Student: Which surface of the target does this nanobody cover? The target is a death-on-curing family toxin of a type II toxin-antitoxin system, from Thermoactinomycetaceae.

Target sequence: MGRDIRYLTVSEIVEIHMMIMRDYGEGEQAGVMFPDRLESASERPKAVFFEKELYPTIWDKAACLLQSIIQEHIFHNGNKRTGLACMEIFLMLNGYQFRMRNGDTEEFIVNIAMSSEYKGKEGVSNMSQVIQSFTIPISLNR

Starting nanobody: DVQLVESGGGLVQPGGSLRLSCAASESIMRSRLMAWYRQGPGEQRELVAVIHSVGFAVYADSVKGRFTISRDNAKNMVYLLMSNLRPEDTAVYYCNRDEDSPWGQGTQVTVSS

Backbone model:
């Protein structure tokens, strides 16, 4: 069957957000704006329908977490940066390293917020493909 | 190329403590992840701890509660504080930033009475 997946908890997502806002927030208001959306975002990667996972691959799970944080405006500020860090840490916890060049990463994250290409379930699939193409296993140690 | 040099290893009794250091030849501010790995005799290299650039750290279950990873971006240093060491922690410890970074020579930790 599948491997055990290490998911981020609500408290871990908030912790990541607060760390980001301390270092990069430039005095902007930190904190959770919509607590119900935060809880939903933390659970969405685990979603099951008719006994099948809606987001079966690690890439699908990373994508839906990232999409939820960026597009649902969970936090007052820092949603893009928080979403990126959460996705990177989720992958890290599961043995993967996401790597894009810095400028490309910023463009990708902005497009998730702005482009219709990355909305809805089809948007998760599109993001999953990008995430997979820029992700390598940590355990291979090359 | 970023070069990473590990140090601080040694021979220590069970229950002892050591602090490993990883010195980088270039700024580590751009490294989103910095990690410590270890390789015991006849074993594959395994992840011990990883720290994200924001400061969030994750640990292997075998070391959780005993080891602390930290990074000092101003000094280009990554550290691993190891406490309550056990014979099973005996290994060569390696620091790494990402797949493009070459592995250093590592630093030997030996836990023996």
């Amino acid at each position: 069957m599948g491997r055990d997946i290490r998911y981020l908890t609500v408290s871990e997502i908030v912790e990541i957000h607060m760390m980001i806002m301390r270092d990069y927030g430039e005095g902007e208001q930190a904190g959770v704006m919509f607590p119900d959306r935060l809880e939903s975002a933390s659970e969405r990667p685990k979603a099951v329908f008719f006994e099948k996972e809606l987001y079966p691959t690690i890439w699908d799970k990373a994508a839906c977490l990232l999409q939820s944080i960026i597009q649902e405006h969970i936090f007052h500020n820092g949603n893009k940066r928080t979403g990126l860090a959460c996705m990177e840490i989720f992958l890290m916890l599961n043995g993967y390293q996401f790597r894009m060049r810095n400028g490309d990463t910023e463009e990708f994250i902005v497009n998730i917020a702005m482009s219709s290409e990355y909305k809805g379930k089809e948007g998760v699939s599109n993001m999953s493909q990008v995430i997979q193409s820029f992700t390598i296993p940590i355990s291979l140690n090359r | 190329d970023v070069q990473l040099v590990e140090s601080g290893g040694g021979l220590v009794q069970p229950g002892g403590s050591l602090r490993l250091s990883c010195a980088a030849s270039e700024s580590i501010m751009r490294s989103r992840l910095m990690a410590w790995y270890r390789q015991g005799p006849g074993e594959q290299r395994e992840l011990v701890a990883v720290i994200h650039s924001v400061g969030f750290a994750v640990y292997a279950d075998s070391v959780k509660g005993r080891f602390t990873i930290s990074r000092d971006n101003a000094k280009n240093m990554v550290y691993l504080l190891m406490s309550n060491l056990r014979p099973e922690d005996t290994a060569v410890y390696y620091c790494n930033r990402d797949e493009d970074s070459p592995w250093g020579q590592g630093t030997q930790v030996t836990v023996s009475s």

Tutor: It covers a largely hydrophobic helical patch, including the target's Ile16, Met19, Ile89 and Met92, with Glu88 alongside and a neighboring strand. Numbering runs sequentially along each chain, without an antibody scheme. All structures and outcomes here are computed, and none comes from an experiment.

Student: Taking that nanobody as the baseline, what about swapping CDR2 histidine 52 to lysine and phenylalanine 56 to arginine?

Tutor: The mutant ranks far lower, with no reliable pose. Binder His52 hydrogen-bonds to target Glu88, and Phe56 rests against target Ile16, Met19 and Ile89. Two positive charges probably suit this greasy patch poorly.

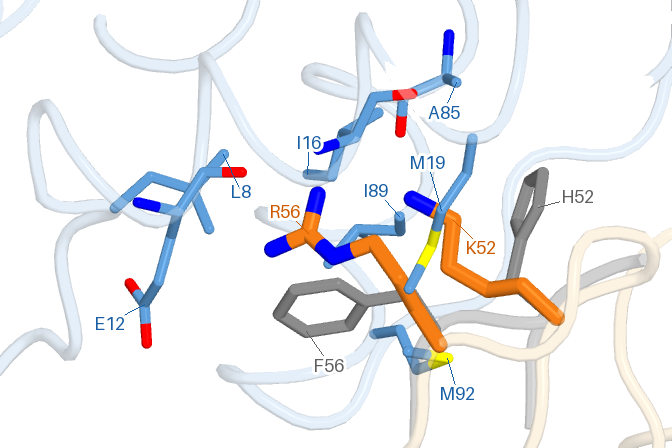
Histidine 52 to lysine and phenylalanine 56 to arginine, overlaid on the earlier pose near target Met19 and Ile89, with old side chains gray, new ones orange and target residues blue. In every panel, a dashed line is a polar contact in that particular model; the discussion ignores those that don't recur across predictions.

Student: And valine 54 to isoleucine with phenylalanine 56 to isoleucine?

Tutor: That is predicted to improve binding and becomes the baseline. The pose shifts, and binder Ile54 reaches target Ile16 and Ile89 as well as Met19 and Ile20, while Ile56 keeps only Ile89. Fuller hydrophobic packing at 54 may outweigh the lost ring.

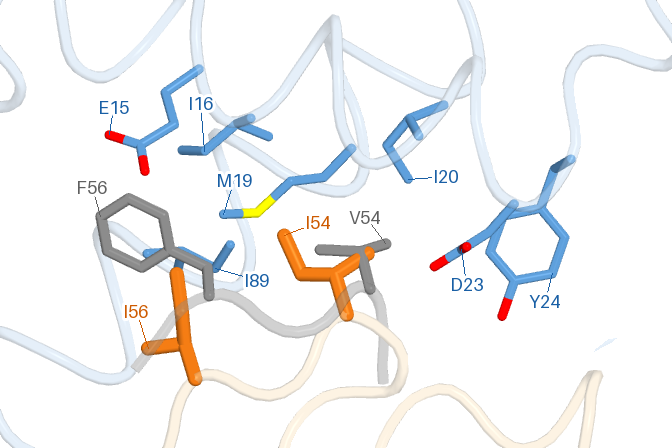
Valine 54 to isoleucine and phenylalanine 56 to isoleucine, near target Ile16, Met19, Ile20 and Ile89.

Student: Histidine 52 to tyrosine, serine 53 to glycine and aspartate 100 to serine?

Tutor: The mutant is far inferior by the score and has no dependable pose. In the baseline, these binder residues bond to target Glu88, Tyr24 and Arg101, respectively. Any of the swaps could be responsible.

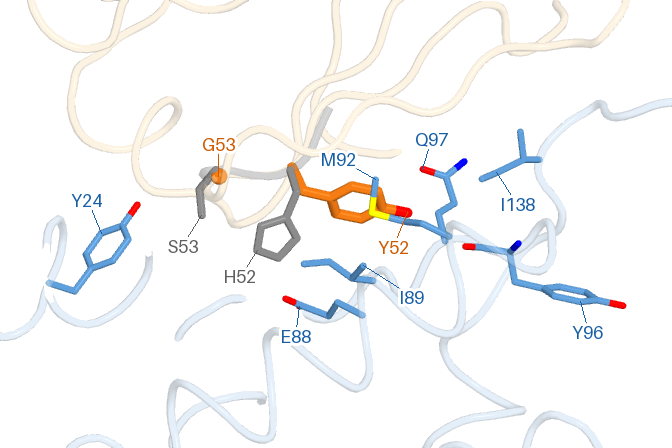
Histidine 52 to tyrosine and serine 53 to glycine, overlaid on the earlier pose near target Tyr24 and Glu88.

Student: In CDR1, arginine 30 to serine, arginine 32 to tryptophan and leucine 33 to methionine?

Tutor: These are predicted to be very harmful. Binder Trp32 lies against target Ile20, giving up arginine's hydrogen bonds and salt bridge to Glu88, a plausible cost. Binder Ser30 loses target Asn102, and Met33 keeps Met92 but loses Gln97.

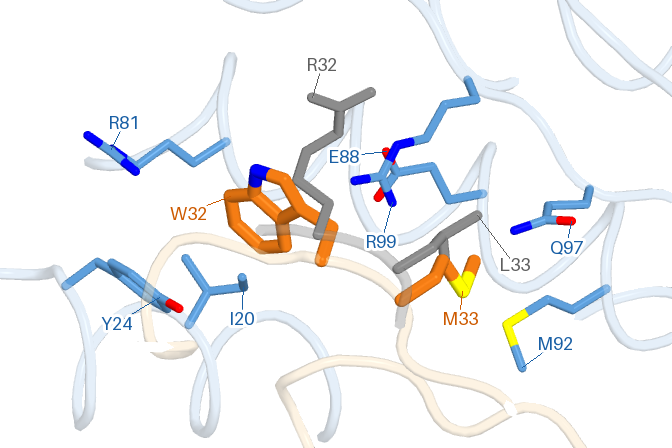
Arginine 32 to tryptophan and leucine 33 to methionine, near target Ile20, Glu88 and Met92.

Student: Isoleucine 56 to methionine with tyrosine 59 to valine?

Tutor: It ranks much lower. Binder Met56 still meets target Ile89, and position 59 has no lasting contact either way. The pose shifts and binder Met29 stops packing against target Tyr24, but the contacts hardly explain such a drop.

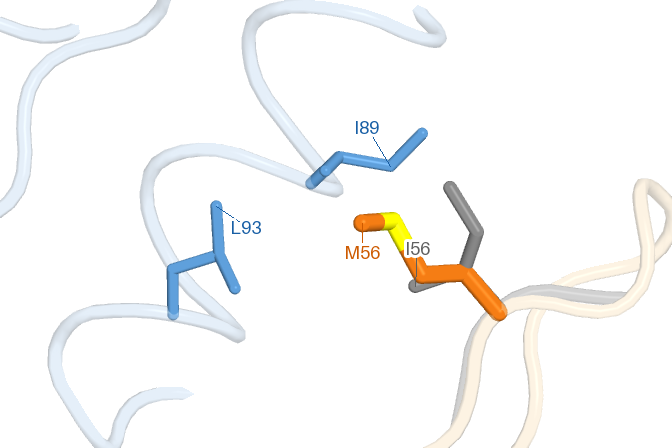
Isoleucine 56 to methionine, near target Ile89 and Leu93.

Student: Methionine 29 to glycine and arginine 30 to aspartate?

Tutor: The mutant is predicted to bind far more weakly. Binder Met29 lies against target Asp23 and Tyr24, whereas glycine only grazes Tyr24 and may loosen the loop. Binder Asp30 keeps the backbone hydrogen bond to target Asn102.

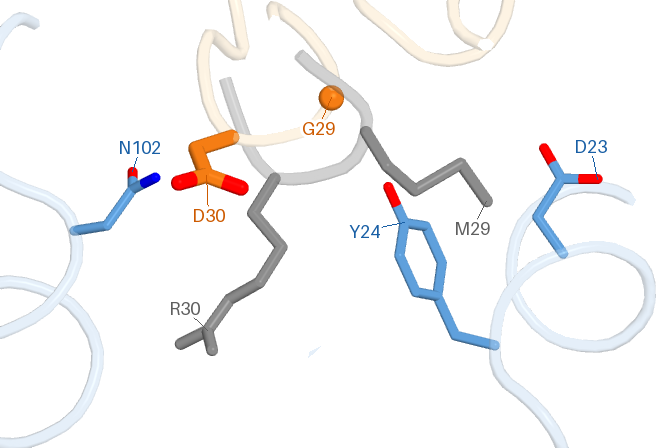
Methionine 29 to glycine and arginine 30 to aspartate, near target Asp23, Tyr24 and Asn102.

Student: Isoleucine 54 to arginine with valine 58 to tryptophan?

Tutor: They are predicted to impair binding severely, and no trustworthy pose emerges. Binder Ile54 sits in the hydrophobic patch, where a charge is probably unwelcome. Tryptophan may also crowd Val58's place beside target Met92, Leu93 and Ile138.

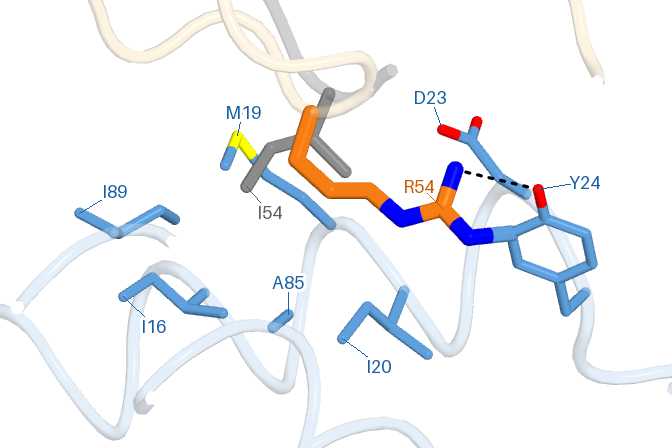
Isoleucine 54 to arginine, near target Ile16, Met19, Ile20 and Ile89.

Student: Leucine 33 to serine and valine 50 to tyrosine?

Tutor: That ranks lower. Binder Ser33 lets go of target Met92 and Gln97, and Tyr50 takes them over, leaving Ile138. The pose shifts and binder Arg32 no longer packs against target Glu88, so the ring seems an imperfect substitute.

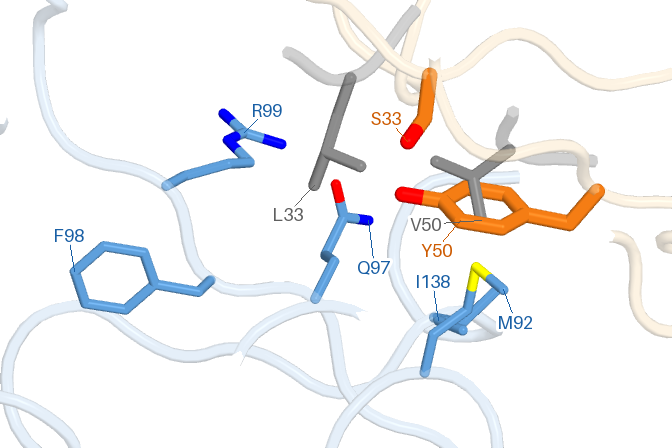
Valine 50 to tyrosine and leucine 33 to serine, near target Met92, Gln97 and Ile138.

Student: Valine 58 to aspartate with aspartate 100 to asparagine?

Tutor: This mutant is far superior by the score and becomes the baseline. Binder Asp58 touches target Leu93 and Leu140 and forms a salt bridge with Arg142, while Asn100 gives up the one with Arg101. In the shifted pose, binder Ile56 gains target Ile16 and Met19. Either the new charge pair or the repacking could contribute.

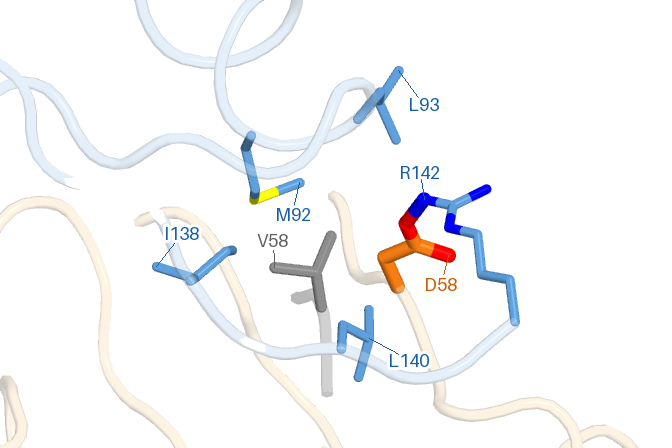
Valine 58 to aspartate, near target Leu93, Leu140 and Arg142.

Student: Leucine 33 to glutamine and, in CDR3, aspartate 98 to asparagine?

Tutor: The pair is predicted to be very harmful. Binder Gln33 trades packing against target Met92 and Gln97 for a hydrogen bond to Phe98's backbone. Binder Asn98 trades the salt bridge with target Arg99 for hydrogen bonds to Met100 and Asn102. The new bonds apparently fail to compensate.

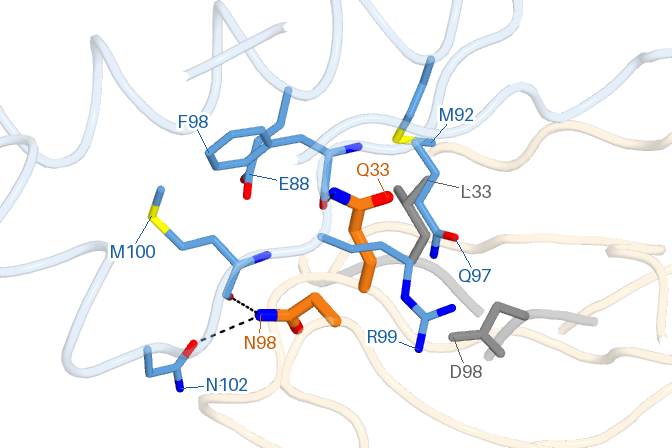
Leucine 33 to glutamine and aspartate 98 to asparagine, near target Met92, Phe98 and Arg99.

Student: Arginine 30 to lysine, arginine 32 to lysine and aspartate 98 to phenylalanine?

Tutor: Together they are predicted to be harmless, with no clear gain, so the baseline stays. Binder position 30 has little contact either way, and Lys32 preserves the salt bridge to target Glu88. Binder Phe98 settles against target Gln97 and Ile138, while binder Glu99 takes over pairing with target Arg99.

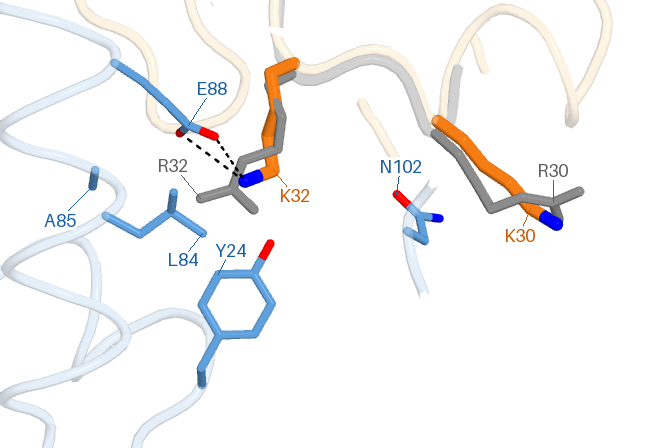
Arginine 32 to lysine and arginine 30 to lysine, near target Glu88 and Asn102.

Student: Arginine 32 to lysine with histidine 52 to methionine?

Tutor: It ranks far lower, without a credible pose. Since binder Lys32 is tolerated in the previous mutant, suspicion falls on Met52, which cannot reproduce histidine's hydrogen bond to target Glu88.

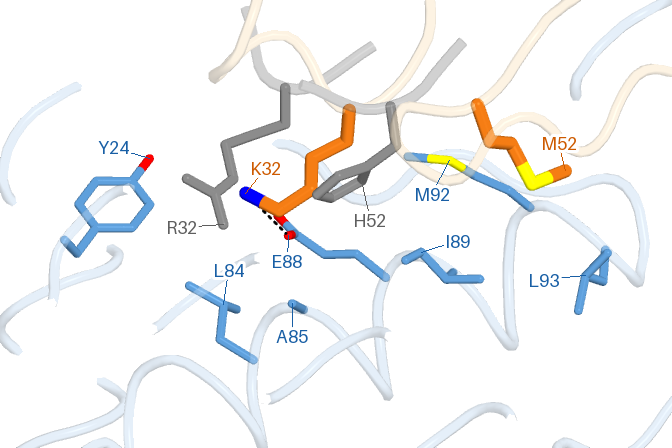
Arginine 32 to lysine and histidine 52 to methionine, near target Glu88 and Ile89.

Student: Arginine 32 to tyrosine with aspartate 98 to asparagine?

Tutor: This one is predicted to bind more weakly. Binder Tyr32 rests against target Glu88 and Phe98, and Asn98 merely brushes Gln97. Losing the salt bridges to target Glu88 and Arg99 is the likely cost.

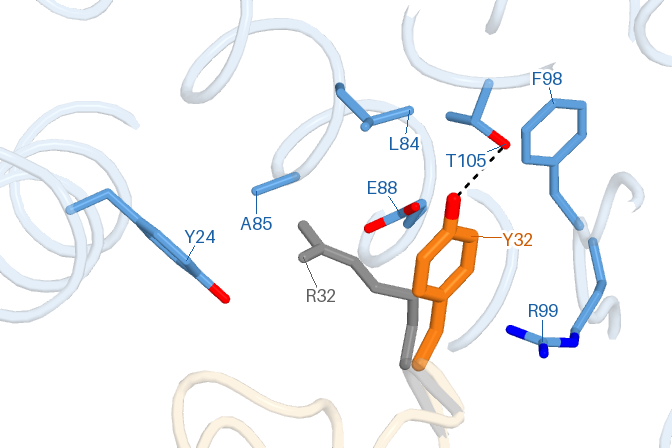
Arginine 32 to tyrosine, near target Glu88 and Phe98.

Student: Tyrosine 59 to serine, arginine 97 to methionine and aspartate 98 to isoleucine?

Tutor: These are predicted to be helpful and join the baseline. Binder Met97 removes a positive charge near target Arg99, probably easing repulsion. Binder Ile98 loses the salt bridge but packs against target Gln97 and Ile138, making backbone hydrogen bonds with Gln97 and Arg99. Ser59 has no lasting contact, while the binder's framework Tyr37 and Arg45 gain target Leu140.

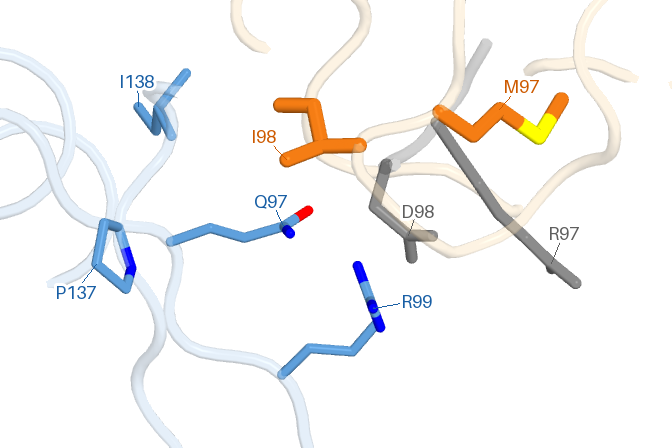
Aspartate 98 to isoleucine and arginine 97 to methionine, near target Gln97, Arg99 and Ile138.

Student: Arginine 32 to tyrosine, isoleucine 54 to tyrosine and aspartate 58 to serine?

Tutor: The mutant is far inferior by the score. Binder Tyr32 again forfeits the salt bridge to target Glu88. Binder Tyr54, perhaps too bulky, leaves target Ile16, Met19 and Ile89 for Ile20, Tyr24 and Ala85, and Ser58 scarcely reaches Leu93.

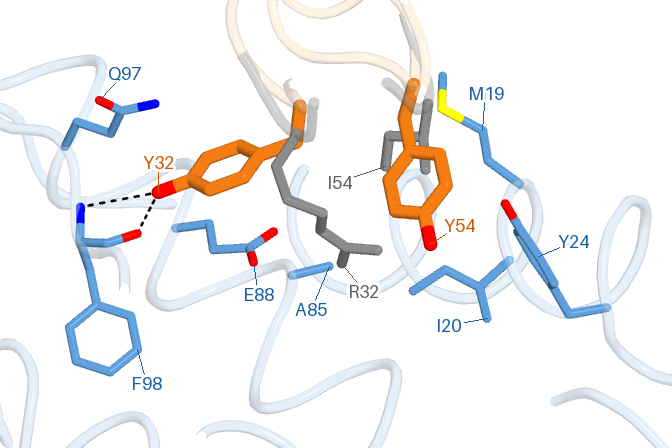
Isoleucine 54 to tyrosine and arginine 32 to tyrosine, near target Ile20, Tyr24 and Glu88.

Student: Which design is best overall?

Tutor: The last baseline, which ranks far higher than the start and has a confidently predicted interface. It carries Ile54, Ile56, Asp58, Ser59, Met97, Ile98 and Asn100.

Final nanobody: DVQLVESGGGLVQPGGSLRLSCAASESIMRSRLMAWYRQGPGEQRELVAVIHSIGIADSADSVKGRFTISRDNAKNMVYLLMSNLRPEDTAVYYCNMIENSPWGQGTQVTVSS

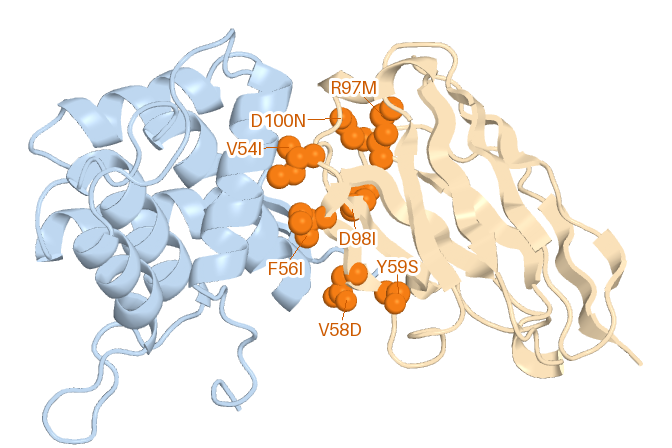
The final complex, with the target pale blue, the binder pale orange and side chains that differ from the start as orange spheres.

Student: So what does this target want from a binder?

Tutor: The predictions favor a positive side chain at binder position 32 and histidine at 52, both engaging target Glu88. They favor isoleucines at 54 and 56 on the patch around target Met19 and Ile89, leucine at 33 against Met92, and a hydrophobic residue at 98 against Gln97 and Ile138. Binder Asp58 belongs to the largest gain, though in the final model it only packs against target Leu93.

They disfavor positive charges on the hydrophobic patch or near target Arg99, aromatic rings at binder position 32, polar residues at 33, and replacing His52. Because the swaps come in groups, each preference remains an inference.